The target is a single-stranded DNA-binding protein from an Actinomycetes bacterium.

Target sequence: MNGLNQFVLLGNLSRDPEIKYTNEGLAITDLRIAVNKRWRDKDGNENENVDFFNVTAWNRLAENCAGKLKKGDRVIISGRLNHRSFDTKDGKKINIMNIVADVVAPSLEFSLPDLSSENNALSESADSEVRLD

Starting binder sequence: DDYSYREEEDERMKEFLEYLLEELEGPEIQQRLSEYGFTEDEVEDFISSKLIYYFAYGNDPDNVRDILIQIFEQMKEEREDAERRRRRQ

The two are predicted to dock like this:
Amino acid sequence: MNGLNQFVLLGNLSRDPEIKYTNEGLAITDLRIAVNKRWRDKDGNENENVDFFNVTAWNRLAENCAGKLKKGDRVIISGRLNHRSFDTKDGKKINIMNIVADVVAPSLEFSLPDLSSENNALSESADSEVRLD
Amino acid sequence: DDYSYREEEDERMKEFLEYLLEELEGPEIQQRLSEYGFTEDEVEDFISSKLIYYFAYGNDPDNVRDILIQIFEQMKEEREDAERRRRRQ
């Protein structure tokens, strides 16, 4: 019986992606994602909390992320959590939690301003056509 | 089929982590911690969050010091970015 391991983030890159290569030539890219939460407290004050996550991308995804994303870009990431645990020589236990991306997509949440409501109606009609793949 | 390679990789990653933690305890690195106001726990958390990345490209013990310096620079940059964000309103 298999479990489920899926992790989803929506946030902004806090820095440009950093791509490197292993000795074997495999690409690895680190994506540092800021995930904001804003709320209004009972006194009416606006508050904000920001959590940061490091997400690892490998191979072609790593190269595409490094080549196409920059600091500030908003993305949704679907991936997995990997856990490793080490006991050091002095008996300290270290837990490593690594997020590995399976999919990285740009968010259109804050897309360019819509030019016309009438164009949206026409676009909706055009999108009704069946697309065969 | 690749389980023995994974066990060897895990052992090398543990060894690399131990080199990072040992270098973290060195007097020059400890002085930088004090100067910037970072705790060891904060640096260890940062190391843990990015260890796979550092191990993948720079697992040579000779790179350990440079990696720690890069970590401090990144932590400093994030602190400065947070300060700039607050000032902008």

Nothing here was measured in a laboratory: all structures and effects on binding are computational predictions.

## Step 1: Glu44→Pro and Leu51→Tyr

Together, Glu44→Pro and Leu51→Tyr in the binder's third helix are predicted to weaken binding greatly. Glu44 forms a salt bridge with the target's Lys92, and Leu51 rests against the target's Ile96. Neither replacement keeps a lasting contact, and the binder shifts position. Proline may disturb the helix and tyrosine may be too bulky, but their effects cannot be separated. The starting design remains the incumbent, the best design so far.

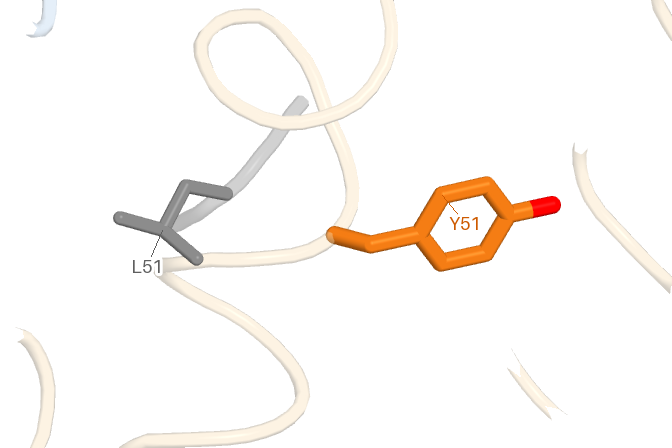
Leu51→Tyr with the old binder overlaid on the new pose, old side chain gray and new orange; target residues would be blue, but none is near enough to draw. Each close-up shows one of several predicted models, with close polar atoms joined by dashes; some don't hold up in repeat predictions, and the text doesn't count them.

## Step 2: Asp10→Ser

Asp10→Ser, in the first helix, leaves the modelled interface essentially unchanged. The aspartate pairs with the target's Arg84, whereas serine only grazes Arg84 and Phe86. That salt bridge seems dispensable, perhaps because the binder's Arg6 also loses its unfavorable proximity to Arg84. The mutation is not kept.

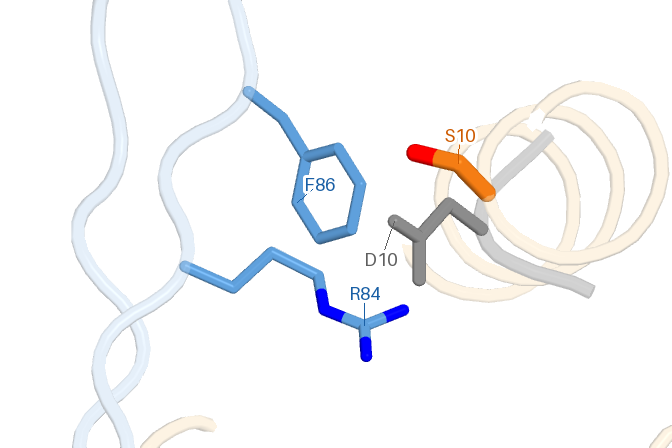
Asp10→Ser beside the target's Arg84 and Phe86.

## Step 3: Met13→Asp

Met13→Asp is computed to be unfavorable. Methionine, on the first helix, lies against the target's Arg84 and Phe86. Aspartate still touches both and adds a salt bridge with Arg84. The likely problem is that a carboxylate is costly to strip of water and a poor partner for a phenyl ring, which could outweigh the new ion pair. Met13 stays.

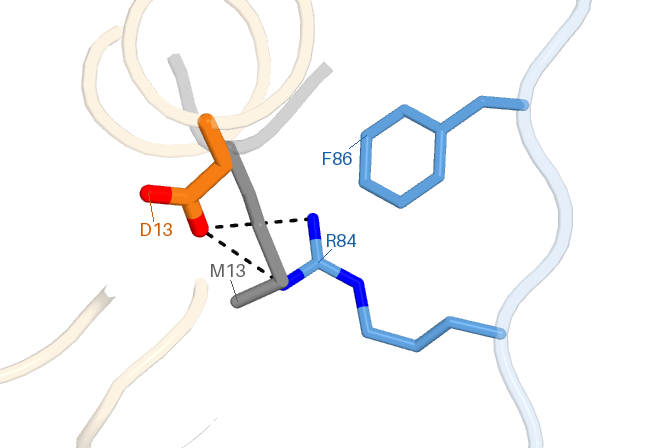
Met13→Asp with the target's Arg84 and Phe86.

## Step 4: Tyr53→Lys

With Tyr53→Lys, the modelled interface deteriorates drastically. In the incumbent, this third-helix tyrosine spreads across the target's Glu18, Lys20, Ile28, Thr29 and Asp30, and hydrogen bonds to the backbone of Glu18. The lysine variant cannot be placed reliably on the target. Nearby acids might seem to invite a positive charge, but a thin, flexible chain probably cannot replace the broad ring.

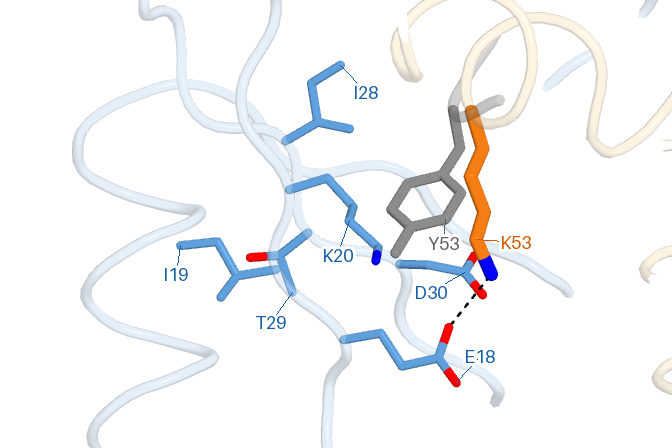
Tyr53→Lys among the target's Glu18, Lys20, Ile28 and Asp30.

## Step 5: Glu78→Asn

Glu78→Asn, in the fourth helix, is predicted to impair binding. Glutamate makes a salt bridge with the target's Arg32. Asparagine still touches Arg32 and picks up the target's Phe52, but a neutral amide cannot form the ion pair. The salt bridges from the binder's Glu77 and Asp81 also disappear. Losing the charge beside Arg32 is a plausible cause, and the incumbent stands.

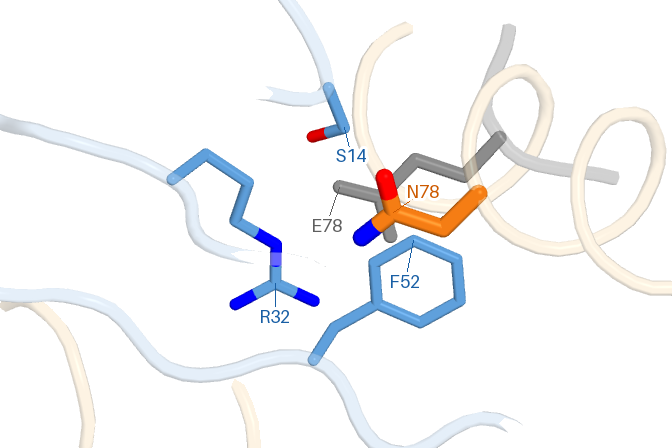
Glu78→Asn near the target's Ser14, Arg32 and Phe52.

## Step 6: Leu51→Lys

Leu51→Lys is computed to be highly unfavorable. Leucine makes a hydrophobic contact with the target's Ile96, and with lysine in its place the predicted binding arrangement becomes uncertain. A charged amine is presumably hard to accommodate against that nonpolar surface. Since the variant carrying tyrosine here also fared badly, the site may need a moderately sized aliphatic side chain.

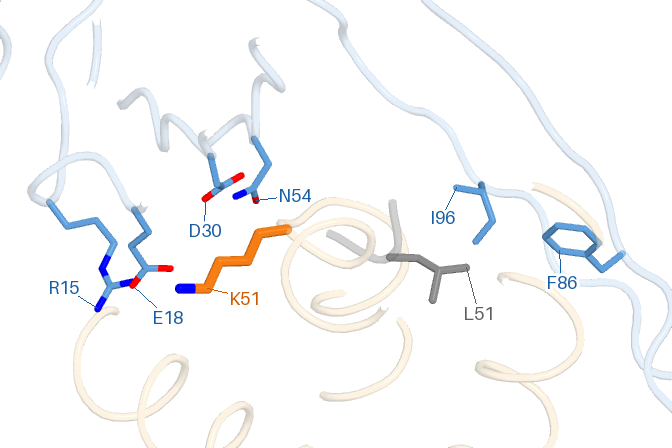
Leu51→Lys overlaid on the earlier design's pose, with target residues including Asp30, Phe86 and Ile96.

## Step 7: Lys14→Leu and Tyr53→Arg

The combination of Lys14→Leu and Tyr53→Arg is predicted to weaken binding severely. The binder's Lys14 lies along the target's Phe86 and hydrogen bonds to the backbone of Asp87, a bond that leucine's side chain cannot make. Arginine removes the ring at position 53. No dependable model of the complex emerges. Replacing Tyr53 was enough to do that in step 4, so this says little about Lys14.

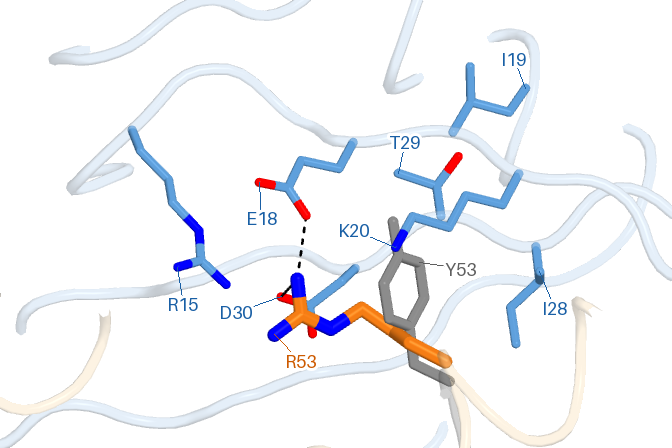
Tyr53→Arg with target residues including Arg15, Glu18, Lys20, Ile28 and Asp30.

## Step 8: Tyr53→Met

The modelled interface deteriorates sharply with Tyr53→Met. Again the binder has no trustworthy placement, although methionine is uncharged and hydrophobic. Positive charge therefore cannot be the whole explanation for the lysine and arginine results. All these replacements lack tyrosine's flat ring and its hydroxyl, suggesting that shape, the hydrogen bond to the target's backbone, or both are important.

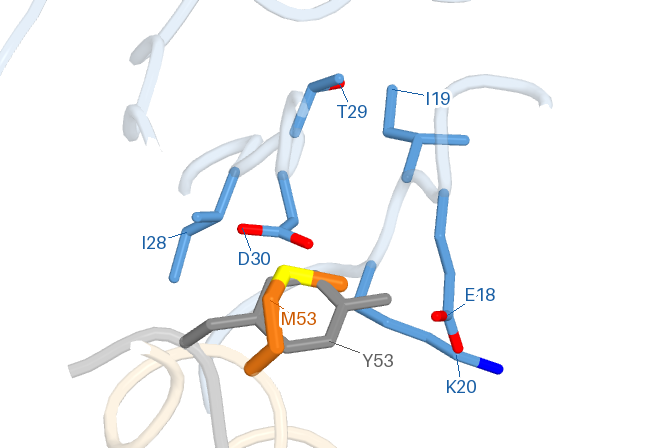
Tyr53→Met by the target's Glu18, Lys20, Ile28 and Asp30.

## Step 9: Glu18→Asp and Ser48→Phe

Pairing Glu18→Asp with Ser48→Phe makes little difference to predicted binding. On the binder's first helix, the shorter aspartate still touches the target's Lys89 but loses Thr88 and the hydrogen bond to Lys89's backbone. On the third helix, phenylalanine settles against the target's Ile94 and Ile96, which serine only brushes. Meanwhile, the binder's Leu17 loses Ile94 and its Glu44 loses Lys92. Gains and losses may cancel, and neither mutation is carried forward.

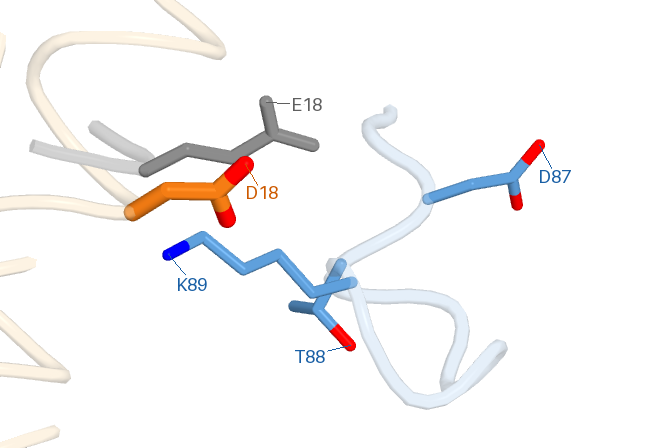
The binder's Glu18→Asp next to the target's Asp87, Thr88 and Lys89.

## Step 10: Glu78→Asp

Glu78→Asp is predicted to strengthen binding. Aspartate preserves the salt bridge with the target's Arg32 and adds contact with Phe52. The binder's Asp81 also moves onto Phe52, giving up the target's Lys71, while its Ser48 gains a hydrogen bond to the target's backbone at Asn95 and contact with Ile96.

Asparagine is similar in size and also reached Phe52, yet was computed to be unfavorable. The inference is that this position benefits from short reach combined with negative charge. The Asp78 design becomes the incumbent.

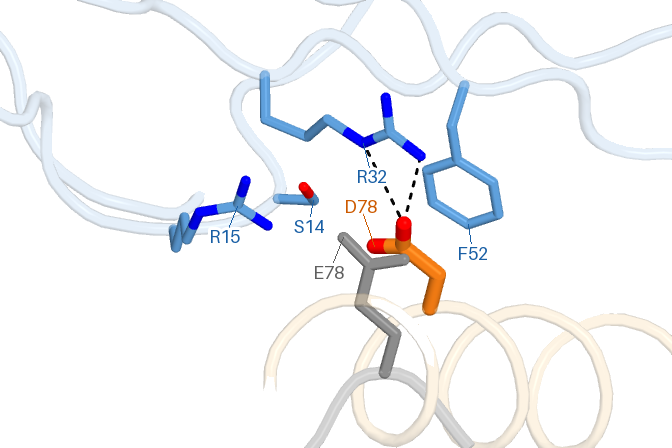
Glu78→Asp with the target's Ser14, Arg15, Arg32 and Phe52.

## Step 11: Arg6→Asn and Ser49→Asp

Introducing Arg6→Asn and Ser49→Asp is computed to be unfavorable. Neither arginine nor asparagine at position 6 holds a persistent target contact. On the third helix, Ser49 hydrogen bonds to the target's Asn54, while aspartate only skims Asn54 and Met97. Salt bridges from the binder's Glu22 to the target's Lys89, and from its Lys50 to the target's Glu18, also go. The lost hydrogen bond is a reasonable suspect, though neither mutation is tested alone.

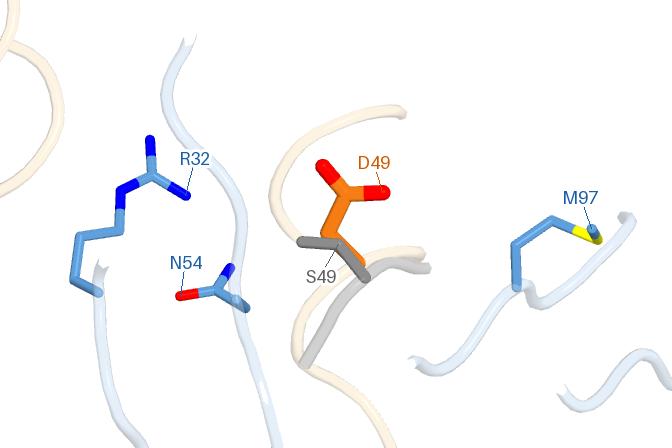
Ser49→Asp near the target's Arg32, Asn54 and Met97.

## Step 12: Arg85→His

Arg85→His, near the end of the fourth helix, is predicted to weaken binding. Arginine hydrogen bonds to the target's Asn36 and leans on Val50. Histidine touches both residues but makes no hydrogen bond. Arginine's greater reach and versatile guanidinium group probably suit this spot better, and Arg85 is retained.

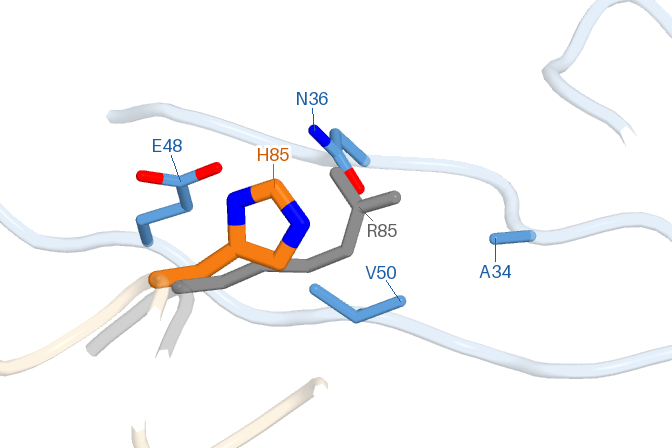
Arg85→His with the target's Ala34, Asn36, Glu48 and Val50.

## Step 13: Gln74→Glu

Under Gln74→Glu, the modelled interface deteriorates. The fourth-helix glutamine lies against the target's Arg15 and hydrogen bonds to it. Glutamate could in principle form a salt bridge, but here it hardly reaches Arg15. The binder's Lys50 and Tyr53 also lose interactions with the target's Glu18. That nearby acid may make an added negative charge unwelcome, so the incumbent keeps its neutral amide.

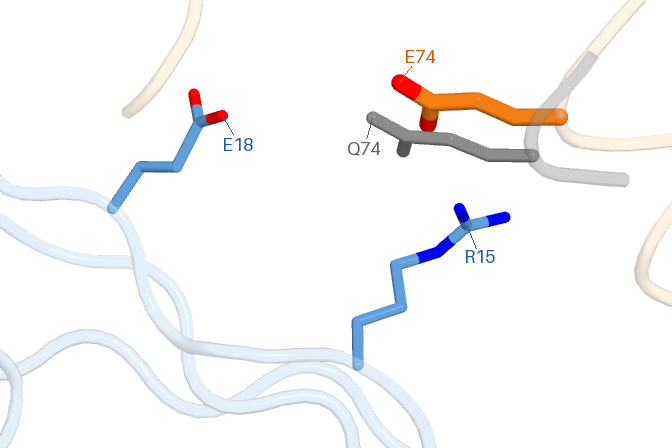
Gln74→Glu beside the target's Arg15 and Glu18.

## Step 14: Arg6→Tyr and Asp10→Ser

With Arg6→Tyr and Asp10→Ser, the modelled interface improves. Where Arg6 has no stable partner, tyrosine rests against the target's Asn82 and hydrogen bonds to Asn82 and Asn98. Ser10 again gives up the salt bridge with the target's Arg84. The start of the first helix also engages: the binder's Asp2 meets the target's Trp58 and pairs with Arg80, and its Tyr5 reaches the target's Thr22. The binder's Ser48 loses its bond to the target's Asn95, and its Ile52 leaves Asn98.

Asp10→Ser alone was neutral in an earlier background, which hints at a role for the tyrosine, but Tyr6 is never tested without Ser10. Both mutations join Asp78 in the new incumbent.

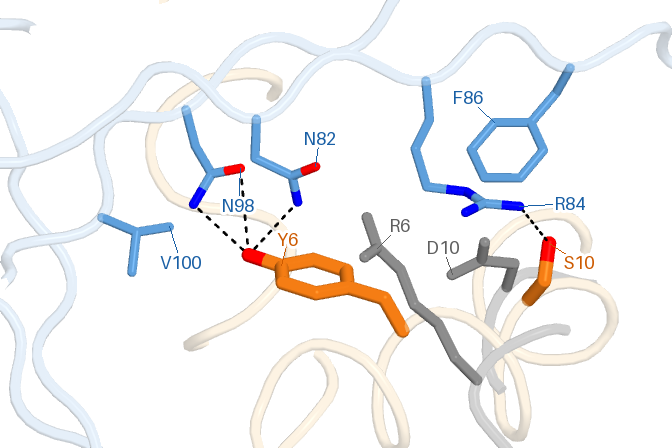
Arg6→Tyr and Asp10→Ser with the old binder overlaid on the new pose, showing the target's Asn82, Arg84, Phe86, Asn98 and Val100.

## Step 15: Ser49→Met and Gln74→Glu

Ser49→Met together with Gln74→Glu is predicted to impair binding. Methionine touches the target's Asn54 but forfeits serine's hydrogen bond. This time Glu74 does form a salt bridge with the target's Arg15, yet the pair still falls short of the incumbent. The binder's Tyr6 also loses its hydrogen bond to the target's Asn82, and its Leu17 loses Ile96. How the cost divides between the mutations is unclear.

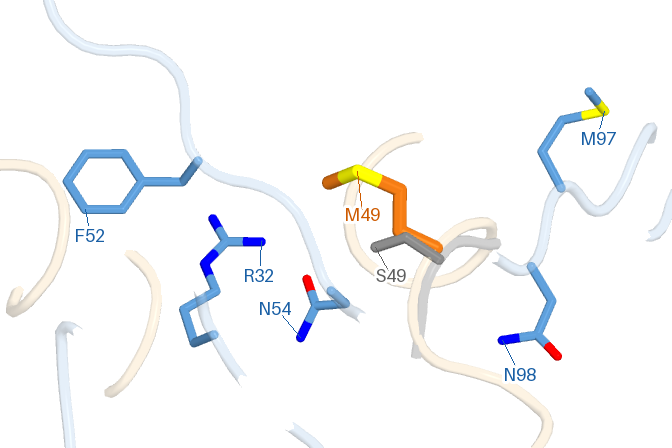
Ser49→Met with target residues including Arg32, Asn54 and Met97.

## Step 16: Ala56→Glu and Gln74→Glu

Combining Ala56→Glu and Gln74→Glu is computed to be strongly unfavorable. The small third-helix alanine sits against the target's Ile28. Glutamate leaves that contact for Thr22 and comes close to the target's Glu24. Glu74 still touches Arg15 but approaches the target's Glu18. Each new carboxylate thus has an acidic neighbor, making repulsion a likely contributor. The binder's Asp2 also loses its salt bridge with the target's Arg80, and its Tyr6 leaves Asn82.

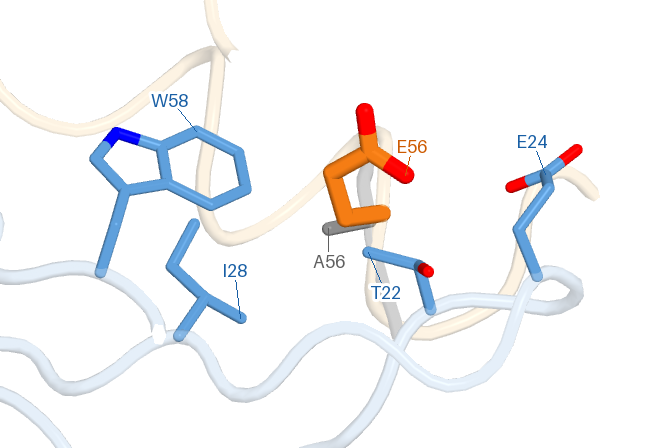
Ala56→Glu near the target's Thr22, Glu24, Ile28 and Trp58.

## Step 17: Tyr5→Pro and Ser49→Met

The modelled interface deteriorates when Tyr5→Pro accompanies Ser49→Met. The binder's Tyr5 covers the target's Thr22, Leu26 and Trp58, and proline maintains none of those contacts. Its neighbors suffer too, with Asp2 leaving Trp58 and Tyr6 leaving the target's Asn82. Proline may unsettle the start of the helix, but Met49 again lacks the hydrogen bond to the target's Asn54, so either mutation could be responsible.

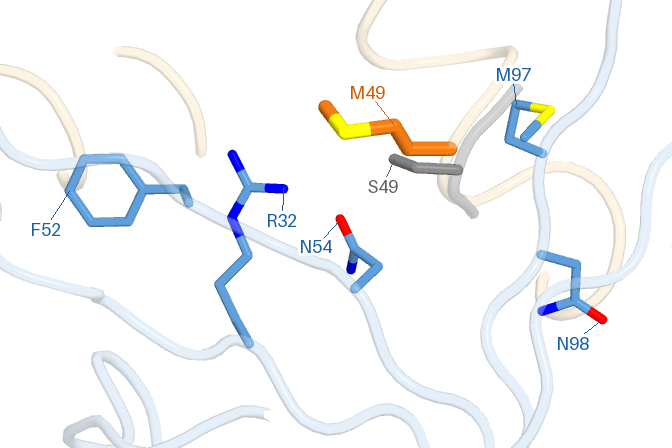
Ser49→Met among the target's Arg32, Phe52, Asn54, Met97 and Asn98.

## Step 18: Ser49→Met

On its own, Ser49→Met is predicted to weaken binding. Nonpolar contact replaces the hydrogen bond to the target's Asn54, and the binder's Tyr5, Tyr6 and Leu17 lose interactions with the target's Leu26, Asn82 and Ile96, respectively. Methionine could therefore account for the declines in steps 15 and 17. Taken with the aspartate variant, this suggests the site prefers a small, neutral hydrogen-bonding group.

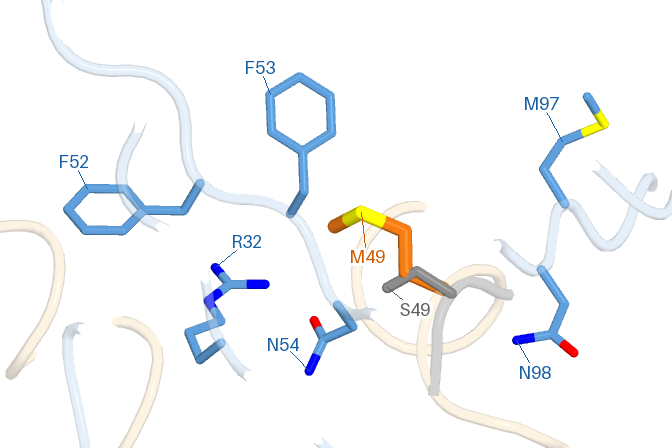
Ser49→Met with the target's Asn54 and surrounding residues, including Phe52 and Met97.

## Step 19: Ala56→Glu

Ala56→Glu alone is computed to be unfavorable, though less so than alongside Glu74. Contact again moves from the target's Ile28 to Thr22, and the binder's Tyr5 loses the target's Leu26. No close approach to the target's Glu24 appears this time, so repulsion is not the full explanation. Giving up alanine's compact hydrophobic fit against Ile28 is consistent with both results. The incumbent is unchanged.

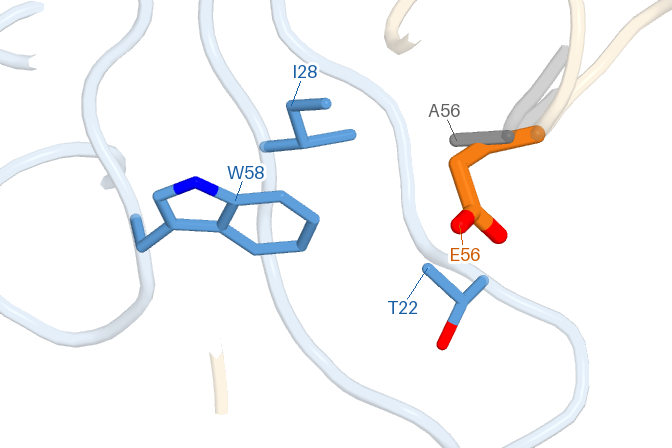
Ala56→Glu beside the target's Thr22, Ile28 and Trp58.

## The best design and what the target favors

The best design overall is the incumbent from step 14, carrying Arg6→Tyr, Asp10→Ser and Glu78→Asp. It is predicted to bind better than the starting design, and its interface is modelled with confidence.

Final binder sequence: DDYSYYEEESERMKEFLEYLLEELEGPEIQQRLSEYGFTEDEVEDFISSKLIYYFAYGNDPDNVRDILIQIFEQMKEDREDAERRRRRQ

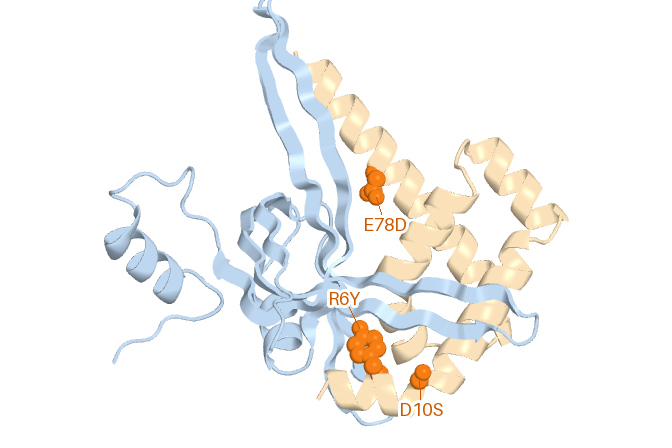
The whole final complex, with the target in pale blue, the binder in pale orange and side chains that differ from the start as orange spheres.

The predictions favor a third helix that fits closely against the target's strands. The most sensitive binder positions tested are Tyr53, whose ring covers the target's Lys20, Ile28 and Asp30, and Leu51, which gives Ile96 an aliphatic partner. Position 56 favors a small nonpolar residue against Ile28, and position 49 a small hydroxyl for Asn54.

On the first helix, the models favor tyrosine at binder position 6, together with Ser10, to hydrogen bond with the target's Asn82 and Asn98. Tyr5 supplies aromatic contact with the target's Leu26 and Trp58, and methionine is preferred over aspartate at 13. On the fourth helix, they favor a short acid at 78 for the target's Arg32, neutral glutamine at 74 for Arg15, and arginine at 85 by Val50.

The predictions argue against trading Tyr53 for a flexible chain, putting charge on hydrophobic contacts, enlarging Ser49, or adding acids near the target's Glu18 and Glu24. A new salt bridge is not enough by itself: the favored changes add contacts while keeping the central third-helix anchors in place.